Minibinder swaps against a DUF2019 domain-containing protein

The target is a DUF2019 domain-containing protein from an unclassified Rhodoblastus.

Target sequence: MVIKWSQLVIPDLVQEFKQSAMTYYSACDDENFRKQKVKVKHTNKIIEALDCFGAEGRLALVPLLDDPDQGIRVVAAAFLLKRFPEQAIAALEEVRKGPTYFPRMDAWSFLDSYAKGKWCR

Starting binder: NEDEDDENGELSEEEKEEKAVAKSYYALLRQVIADLGTDDPELVHKELMKRAGGKEKYEEMYSGLPRAVFNQ

Predicted structure:
């Protein structure tokens, strides 16, 4: 089944975003680079589609900073760092204190890159 | 028949390299966490770079990691 991301409305794109983030971290636990890369590409396509709605698209990700899933929080924060830095940083710092390794590693890495002025998303 | 089987199921050289890099990375990661006695991401990252031969060699070896792609 081929998904045409550009045909989805914002709520559907947000649901696909959540699923992609969860599957990405499941693939990390499985040590599966191919599946990880597939989900990074899916997430980037979803972001491109959200951006076609203007600022409203990225704004729709802000509630995900409070999602119960730490992987969803980390990936949402990554794509909100430039636009909503205070909220995104707070979410990433909270994940850094959590129990699950790969979301913690990414939270640290994203904050480090942002602090060094190397974050461009 | 064997002739038909030769066209299916084979990994490209790029796919073979990717699997080898993944296997190497996760093996090193597990070793580092066990040796340090901690999974603190900053400490683990510093040790990964040290064992790879420094930051530059680490990045050359692992620049294709999926998480680096998030920041493109």
């Amino acid at each position: 089944m081929v998904i045409k991301w550009s045909q989805l409305v914002i709520p559907d794109l947000v649901q696909e975003f959540k699923q992609s983030a969860m599957t990405y971290y499941s693939a990390c636990d499985d040590e599966n680079f191919r599946k990880q890369k597939v989900k990074v590409k899916h997430t980037n396509k979803i972001i491109e589609a959200l951006d076609c709605f203007g600022a409203e698209g990225r704004l729709a990700l802000v509630p995900l900073l409070d999602d119960p899933d730490q992987g969803i929080r980390v990936v949402a924060a990554a794509f909100l760092l430039k636009r909503f830095p205070e909220q995104a940083i707070a979410a990433l710092e909270e994940v850094r204190k959590g129990p699950t390794y790969f979301p913690r590693m990414d939270a640290w890495s994203f904050l480090d890159s942002y602090a060094k002025g190397k974050w461009c998303r | 028949n064997e002739d038909e089987d030769d066209e299916n199921g084979e990994l490209s050289e790029e796919e073979k390299e990717e699997k080898a890099v993944a296997k190497s990375y996760y093996a090193l990661l597990r070793q580092v966490i066990a040796d340090l006695g901690t999974d603190d991401p900053e400490l683990v990252h510093k040790e990964l770079m040290k064992r790879a031969g420094g930051k530059e060699k680490y990045e050359e070896m692992y620049s294709g990691l999926p998480r680096a792609v998030f920041n493109q």

All structures and binding outcomes here are computer predictions, and none has been measured.

Mutant 1. P41E replaces a binder helix 2 proline lying against target Arg104, Met105 and Trp108. The swap is expected to leave affinity about the same. The glutamate keeps those contacts and adds salt bridges to target Arg96 and Arg104, but losses at target Phe33 and Arg34 may offset them. The starting binder remains the baseline.

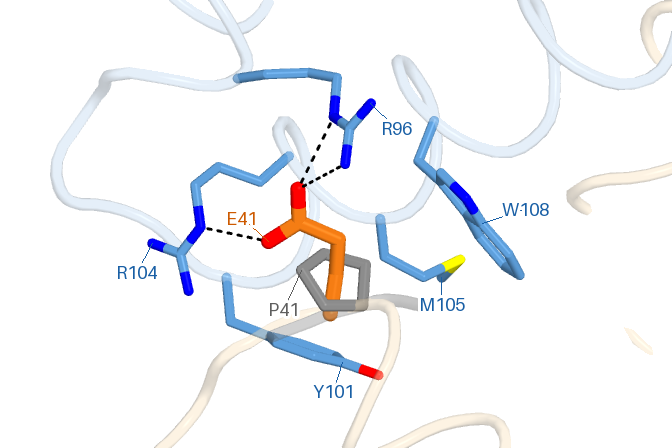
P41E beside target Arg96, Arg104, Met105 and Trp108, with the old side chain gray, the new one orange and target residues blue. Dashes in these pictures mark polar contacts in a single prediction; a bond that most other predictions lack is treated as absent in the text.

Mutant 2. D40E lengthens a binder loop aspartate that only grazes target Arg104. The model predicts improved binding. Glu40 forms a salt bridge with that arginine, probably helped by the reach of one extra methylene, and binder Pro41 gains contact with target Tyr101. This becomes the baseline.

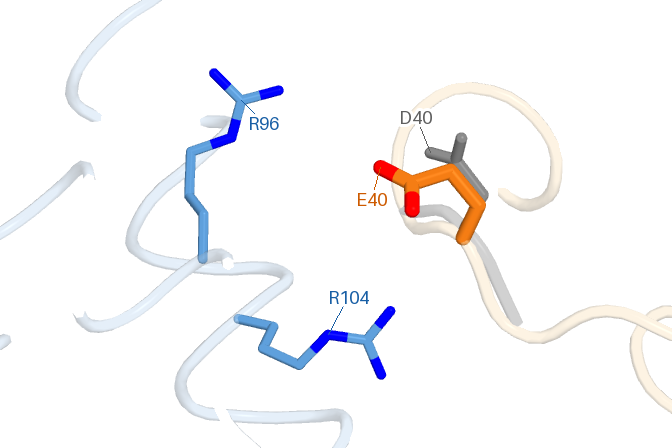
D40E with target Arg96 and Arg104.

Mutant 3. E15D, E18D and S24A all fall in binder helix 1. Glu15 brushes target Arg34, Glu18 touches target Phe33 and pairs with target Lys37, and Ser24 has no lasting contact. The set appears detrimental to predicted binding. The pose moves, and Asp18 keeps the salt bridge but leaves Phe33, while the other two positions still contribute little. Shorter acids may fit less well here, though no swap is isolated. The baseline stands.

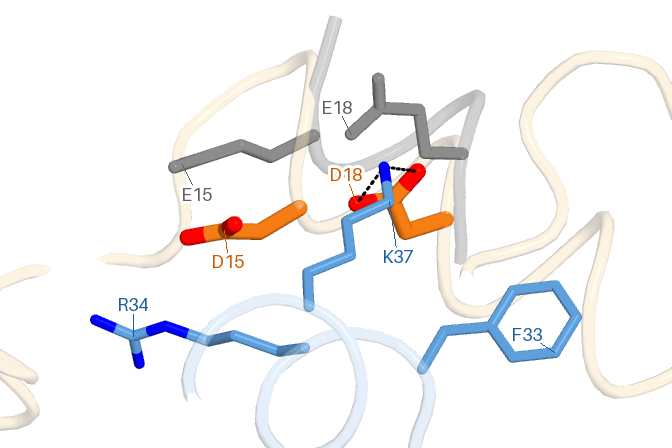
E18D and E15D with target Phe33, Arg34 and Lys37.

Mutant 4. E18D comes with A22T and R67V. Binder Glu18 pairs with target Lys37 and, like Ala22, touches target Phe33; Arg67, in binder helix 4, skims target Tyr24 and Val40. Against the baseline, this mutant is predicted to bind much more weakly. In a shifted pose, Asp18 bridges target Arg34 and Lys37, Thr22 stays on Phe33, and Val67 meets target Ser109 and Phe110. These contacts do not explain the drop, though threonine's poor helix propensity might contribute. The swaps are discarded.

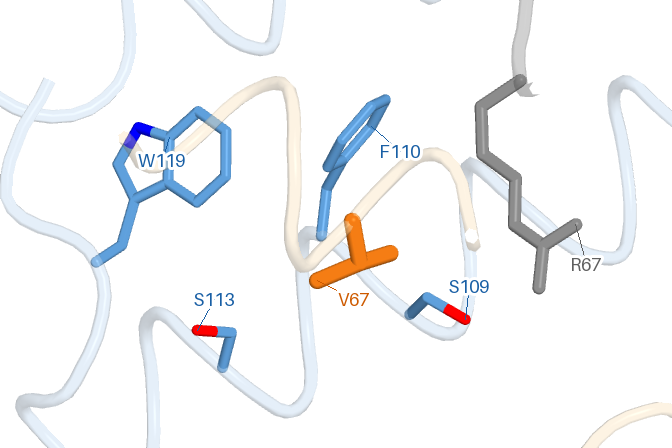
R67V with target Ser109, Phe110, Ser113 and Trp119, the old binder overlaid on the new pose.

Mutant 5. E15D and R67V alter two binder residues with only glancing contacts, Glu15 at target Arg34 and Arg67 at target Tyr24 and Val40. The pair is expected to lower affinity. Asp15 remains marginal and Val67 rests on target Phe110. Binder Pro41 loses target Tyr101, and binder Lys55 nears target Lys118, a possible repulsion also seen in mutants 3 and 4. The baseline is unchanged.

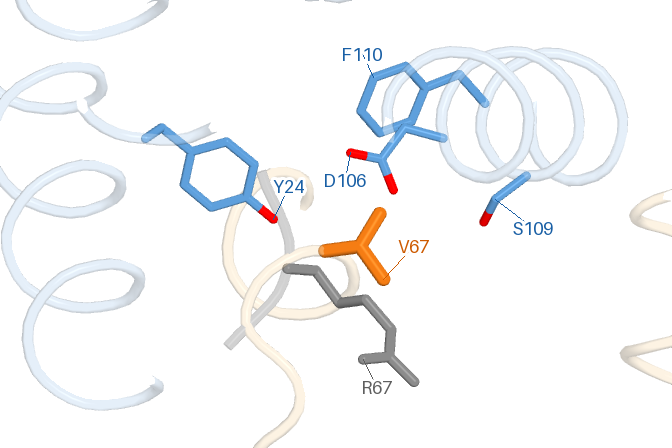
R67V with target Tyr24, Asp106, Ser109 and Phe110.

Mutant 6. E18D is combined with A34K and V69K. Binder Glu18 contacts target Phe33 and Lys37, Ala34 has no steady partner, and Val69 in helix 4 sits against target Ala78, Phe79, Phe110 and Trp119. The model predicts improved binding. The pose shifts: Asp18 and Lys69 both lie against target Lys37, Asp18 keeps its salt bridge, and Lys69 makes a backbone hydrogen bond with target Asn44. Lys34 stays free. Binder Val21 and Tyr25 gain target Phe33, and Ile33 gains target Tyr101, so better seating of helix 1 may be the reason. All three swaps enter the baseline.

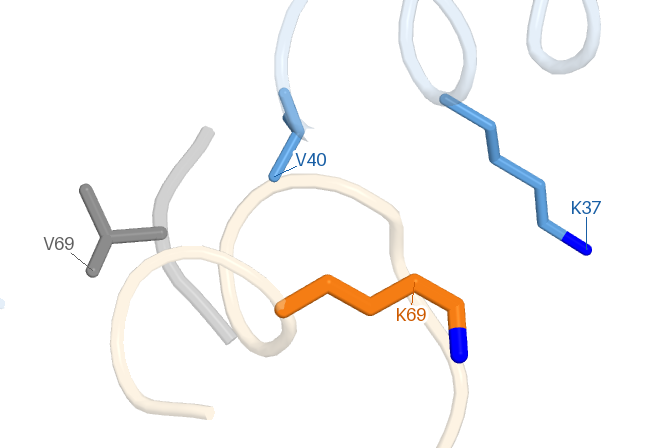
V69K with target Lys37 and Val40, the old binder overlaid on the new pose.

Mutant 7. R30K and P66E change binder Arg30, paired with target Glu31, and Pro66, a helix 4 residue nestled against target Phe33, Gln36 and Lys37. The pair appears detrimental to modelled binding. Lys30 preserves the salt bridge, but Glu66 finds no stable partner, and binder Ala22, Tyr25 and Tyr26 come off Phe33. Lost packing seems the likelier cause. Neither swap is kept.

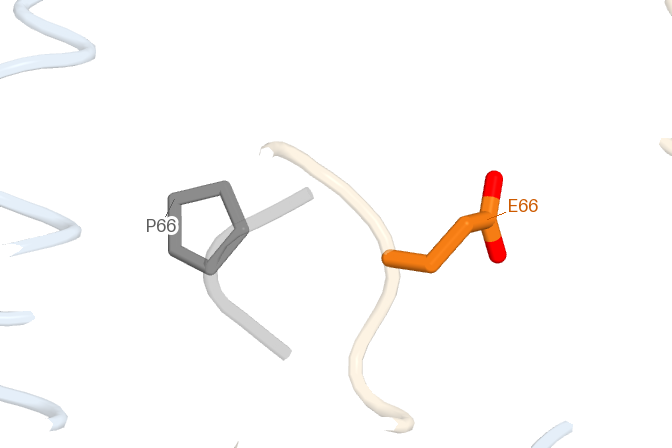
P66E, the old binder overlaid on the new pose, with no target residue near enough to draw.

Mutant 8. Y25E, I33M and P41Y replace binder residues that cover, respectively, target Phe33, Tyr101 and the Arg104, Met105 and Trp108 patch. Compared with the baseline, predicted binding is far weaker. The pose moves, Glu25 and Met33 lose touch with the target, and Tyr41 retains only Met105. Thinning three packing sites at once probably accounts for it. The baseline stays.

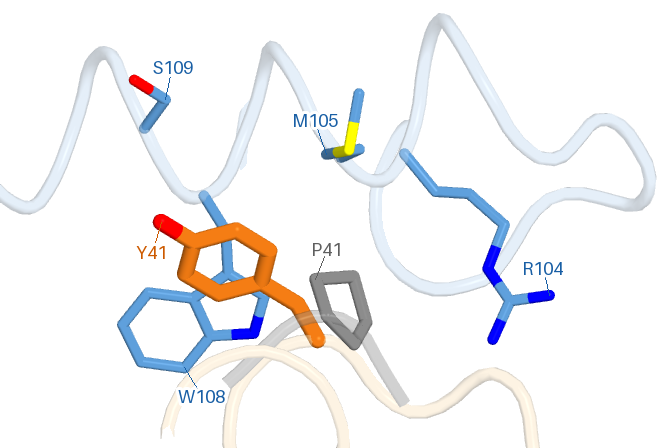
P41Y with target Arg104, Met105, Trp108 and Ser109.

Mutant 9. D39Y and H45F put aromatics at binder loop residue Asp39, which touches target Tyr101 and pairs with Arg104, and helix 2 residue His45, which leans on target Trp108. They are expected to lower affinity. Phe45 spreads across target Met105, Trp108 and Ser109, while Tyr39 keeps Tyr101 but cannot form the salt bridge. The lost charge may outweigh the added packing. Both are dropped.

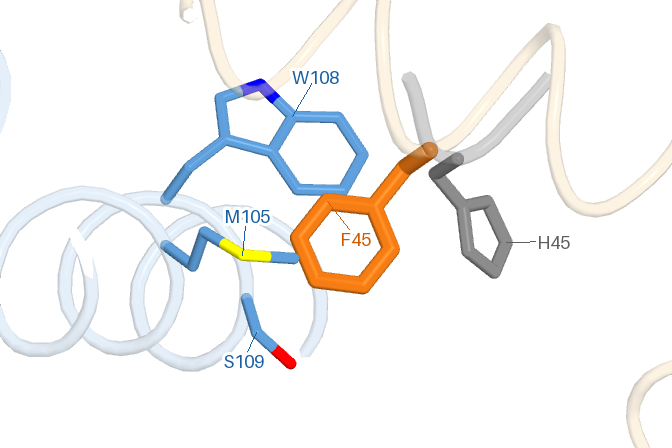
H45F with target Met105, Trp108 and Ser109.

Mutant 10. Two reversions, D18E and E40D, accompany R67V. In the current baseline, binder Asp18 pairs with target Lys37, Glu40 only grazes target Arg104, and Arg67 touches target Met105 and bridges to Asp106. The model predicts severely impaired binding. Glu18 keeps its salt bridge but loses its packing on Lys37, Asp40 and Val67 make only faint contacts, and binder Val21 leaves target Phe33. Several losses plausibly add up. The baseline holds.

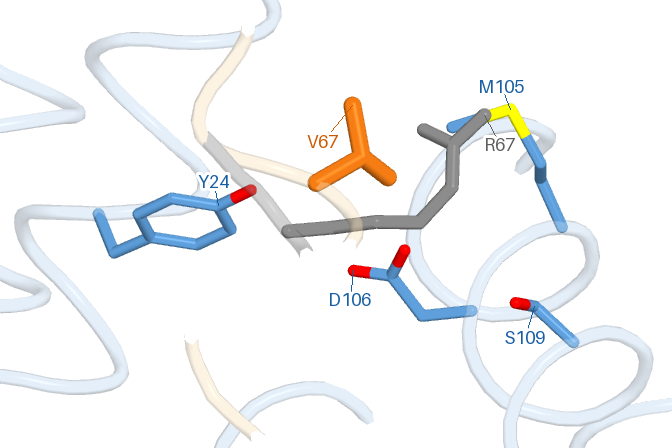
R67V with target Tyr24, Met105, Asp106 and Ser109.

Mutant 11. D18N neutralizes the binder aspartate paired with target Lys37. It appears strongly detrimental to predicted binding. Asn18 touches target Phe33 instead, and binder Val21, Tyr25 and Tyr26 all lose that ring. Since size hardly changes, the charge probably holds helix 1 in place. Asp18 stays.

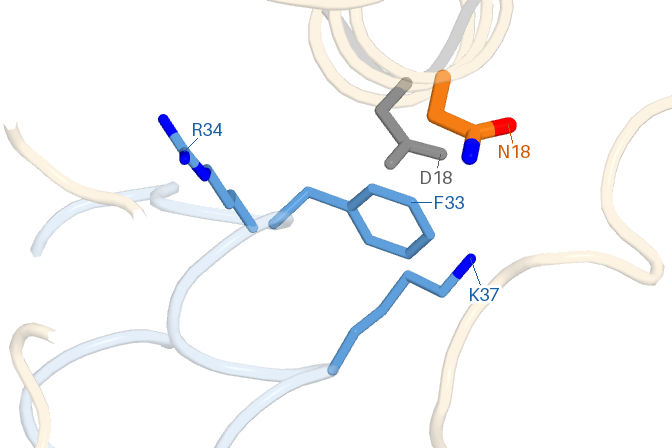
D18N with target Phe33, Arg34 and Lys37.

Mutant 12. N71D changes a binder loop asparagine that rests on target Trp119 and hydrogen-bonds to the backbone of target Lys118 and Cys120. Relative to the baseline, the mutant is predicted to bind much more weakly. Asp71 loses all three contacts and touches only target Arg121. An amide can donate hydrogen bonds to backbone carbonyls and a carboxylate cannot, which likely explains the loss. Asn71 is retained.

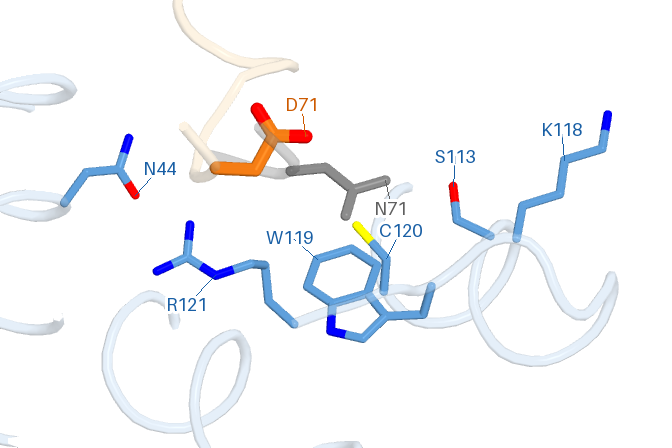
N71D with target Lys118, Trp119, Cys120 and Arg121.

Mutant 13. E14R reverses a binder helix 1 charge paired with target Lys37, and L65E makes a binder loop leucine on target Phe33 acidic. Together they are expected to lower affinity. Arg14 has no steady contact, while Glu65 stays on Phe33. A cation likely suits the lysine poorly, as a carboxylate does the aromatic ring, but their effects are not separated. The baseline is kept.

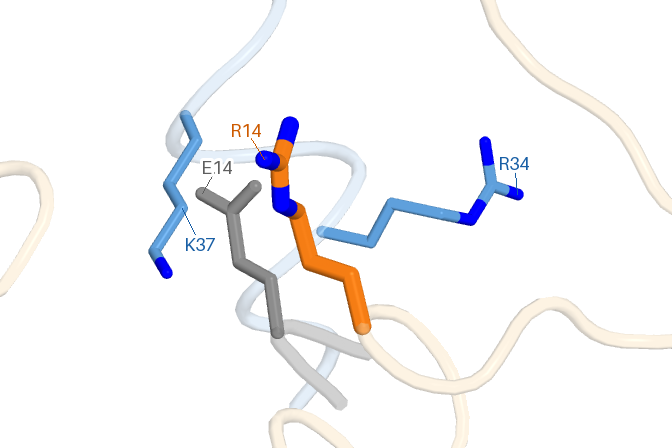
E14R with target Arg34 and Lys37.

Mutant 14. Y26K, L29K and F70L replace three nonpolar or aromatic binder residues. Tyr26 contacts target Glu31, Phe33 and Phe102 and hydrogen-bonds to Gln36; Leu29 covers target Tyr101; Phe70 sits among target Tyr24, Val40, Thr43, Val75, Phe79 and Phe110. The model predicts severely impaired binding. It cannot place the binder reliably, so new contacts are unknown. Charging one greasy patch while underfilling another is a plausible cause. None is carried forward.

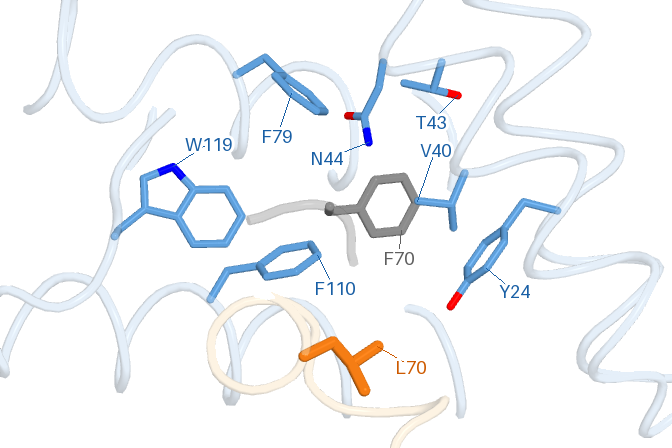
F70L with target Tyr24, Val40, Thr43, Phe79 and Phe110, the mutant overlaid on the earlier design's pose.

Mutant 15. P66L puts leucine where the binder's proline meets target Phe33, Gln36 and Lys37. It appears detrimental to computed binding. Leu66 makes no lasting contact, and binder Tyr25 and Tyr26 slip off Phe33. Glutamate behaved similarly, suggesting that proline's compact, rigid ring matters more than hydrophobicity alone. Pro66 stays.

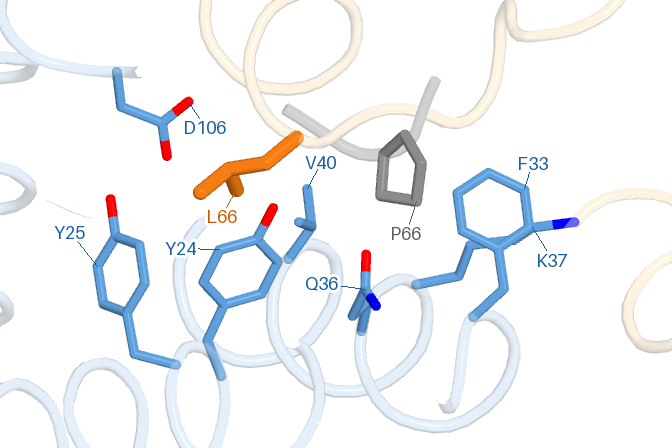
P66L with target Phe33, Gln36 and Lys37.

Mutant 16. R67V and F70Y both lie in binder helix 4. Arg67 contacts target Met105 and pairs with Asp106, and Phe70 occupies the pocket around target Tyr24 and Phe79. Against the baseline, this mutant is predicted to bind more tightly. Tyr70 keeps the pocket contacts except target Phe110, which Val67 now touches along with Asp106. Binder Val44 and His45 gain target Met105, and His45 hydrogen-bonds to target Ser109, so closer seating of helix 2 may help. R67V also occurred in three weaker mutants, and F70Y is never tested alone, so neither earns sole credit. Both join the baseline.

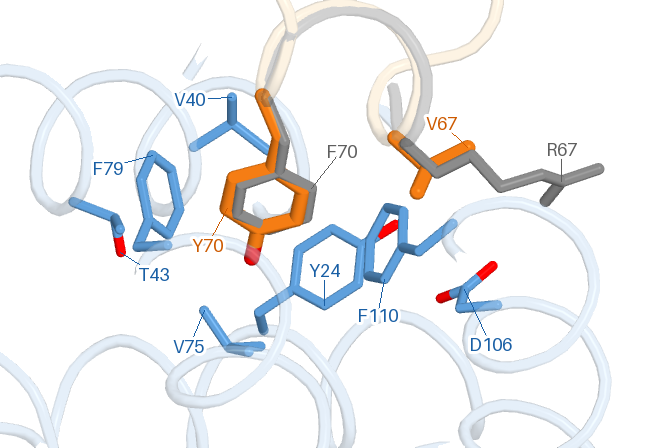
F70Y and R67V with target Tyr24, Val40, Phe79, Asp106 and Phe110.

Mutant 16 is the best design overall. It carries E18D, A34K, D40E, R67V, V69K and F70Y, and is predicted to bind far better than the starting binder, with a confidently modelled interface.

Final binder: NEDEDDENGELSEEEKEDKAVAKSYYALLRQVIKDLGTDEPELVHKELMKRAGGKEKYEEMYSGLPVAKYNQ

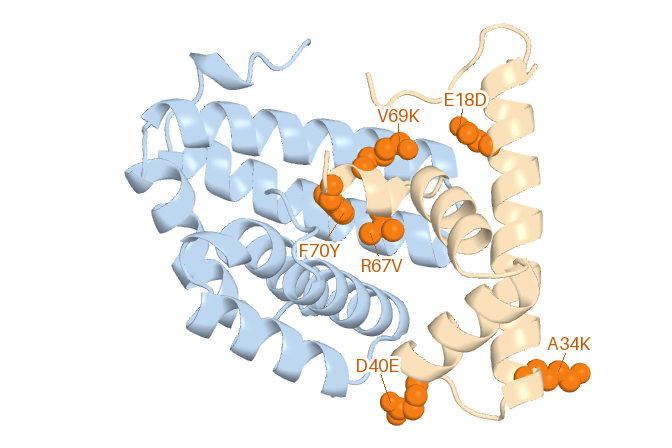
The final complex, target pale blue and binder pale orange, with side chains that differ from the start as orange spheres.

For this target, the predictions favor nonpolar packing flanked by matched charges. Binder Val21, Ala22, Tyr25, Tyr26, Leu65 and Pro66 surround target Phe33, while binder Leu29 and Ile33 cover target Tyr101. Binder helix 2 lies over target Met105 and Trp108, and an aromatic at binder position 70, tyrosine in the best design, fills the pocket by target Tyr24 and Phe79.

Among polar contacts, the predictions favor an acid at binder 18 for target Lys37, acids at binder 39 and 40 for target Arg104, and a base at binder 30 for target Glu31. Binder 71 is best left as asparagine, facing the backbone of the target's terminal loop.

Single swaps argue most clearly against neutralizing binder Asp18, making Asn71 acidic or replacing Pro66. Combined swaps suggest, less firmly, avoiding charges at binder 25, 26, 29 and 65, a cation at 14, and a smaller side chain at 70.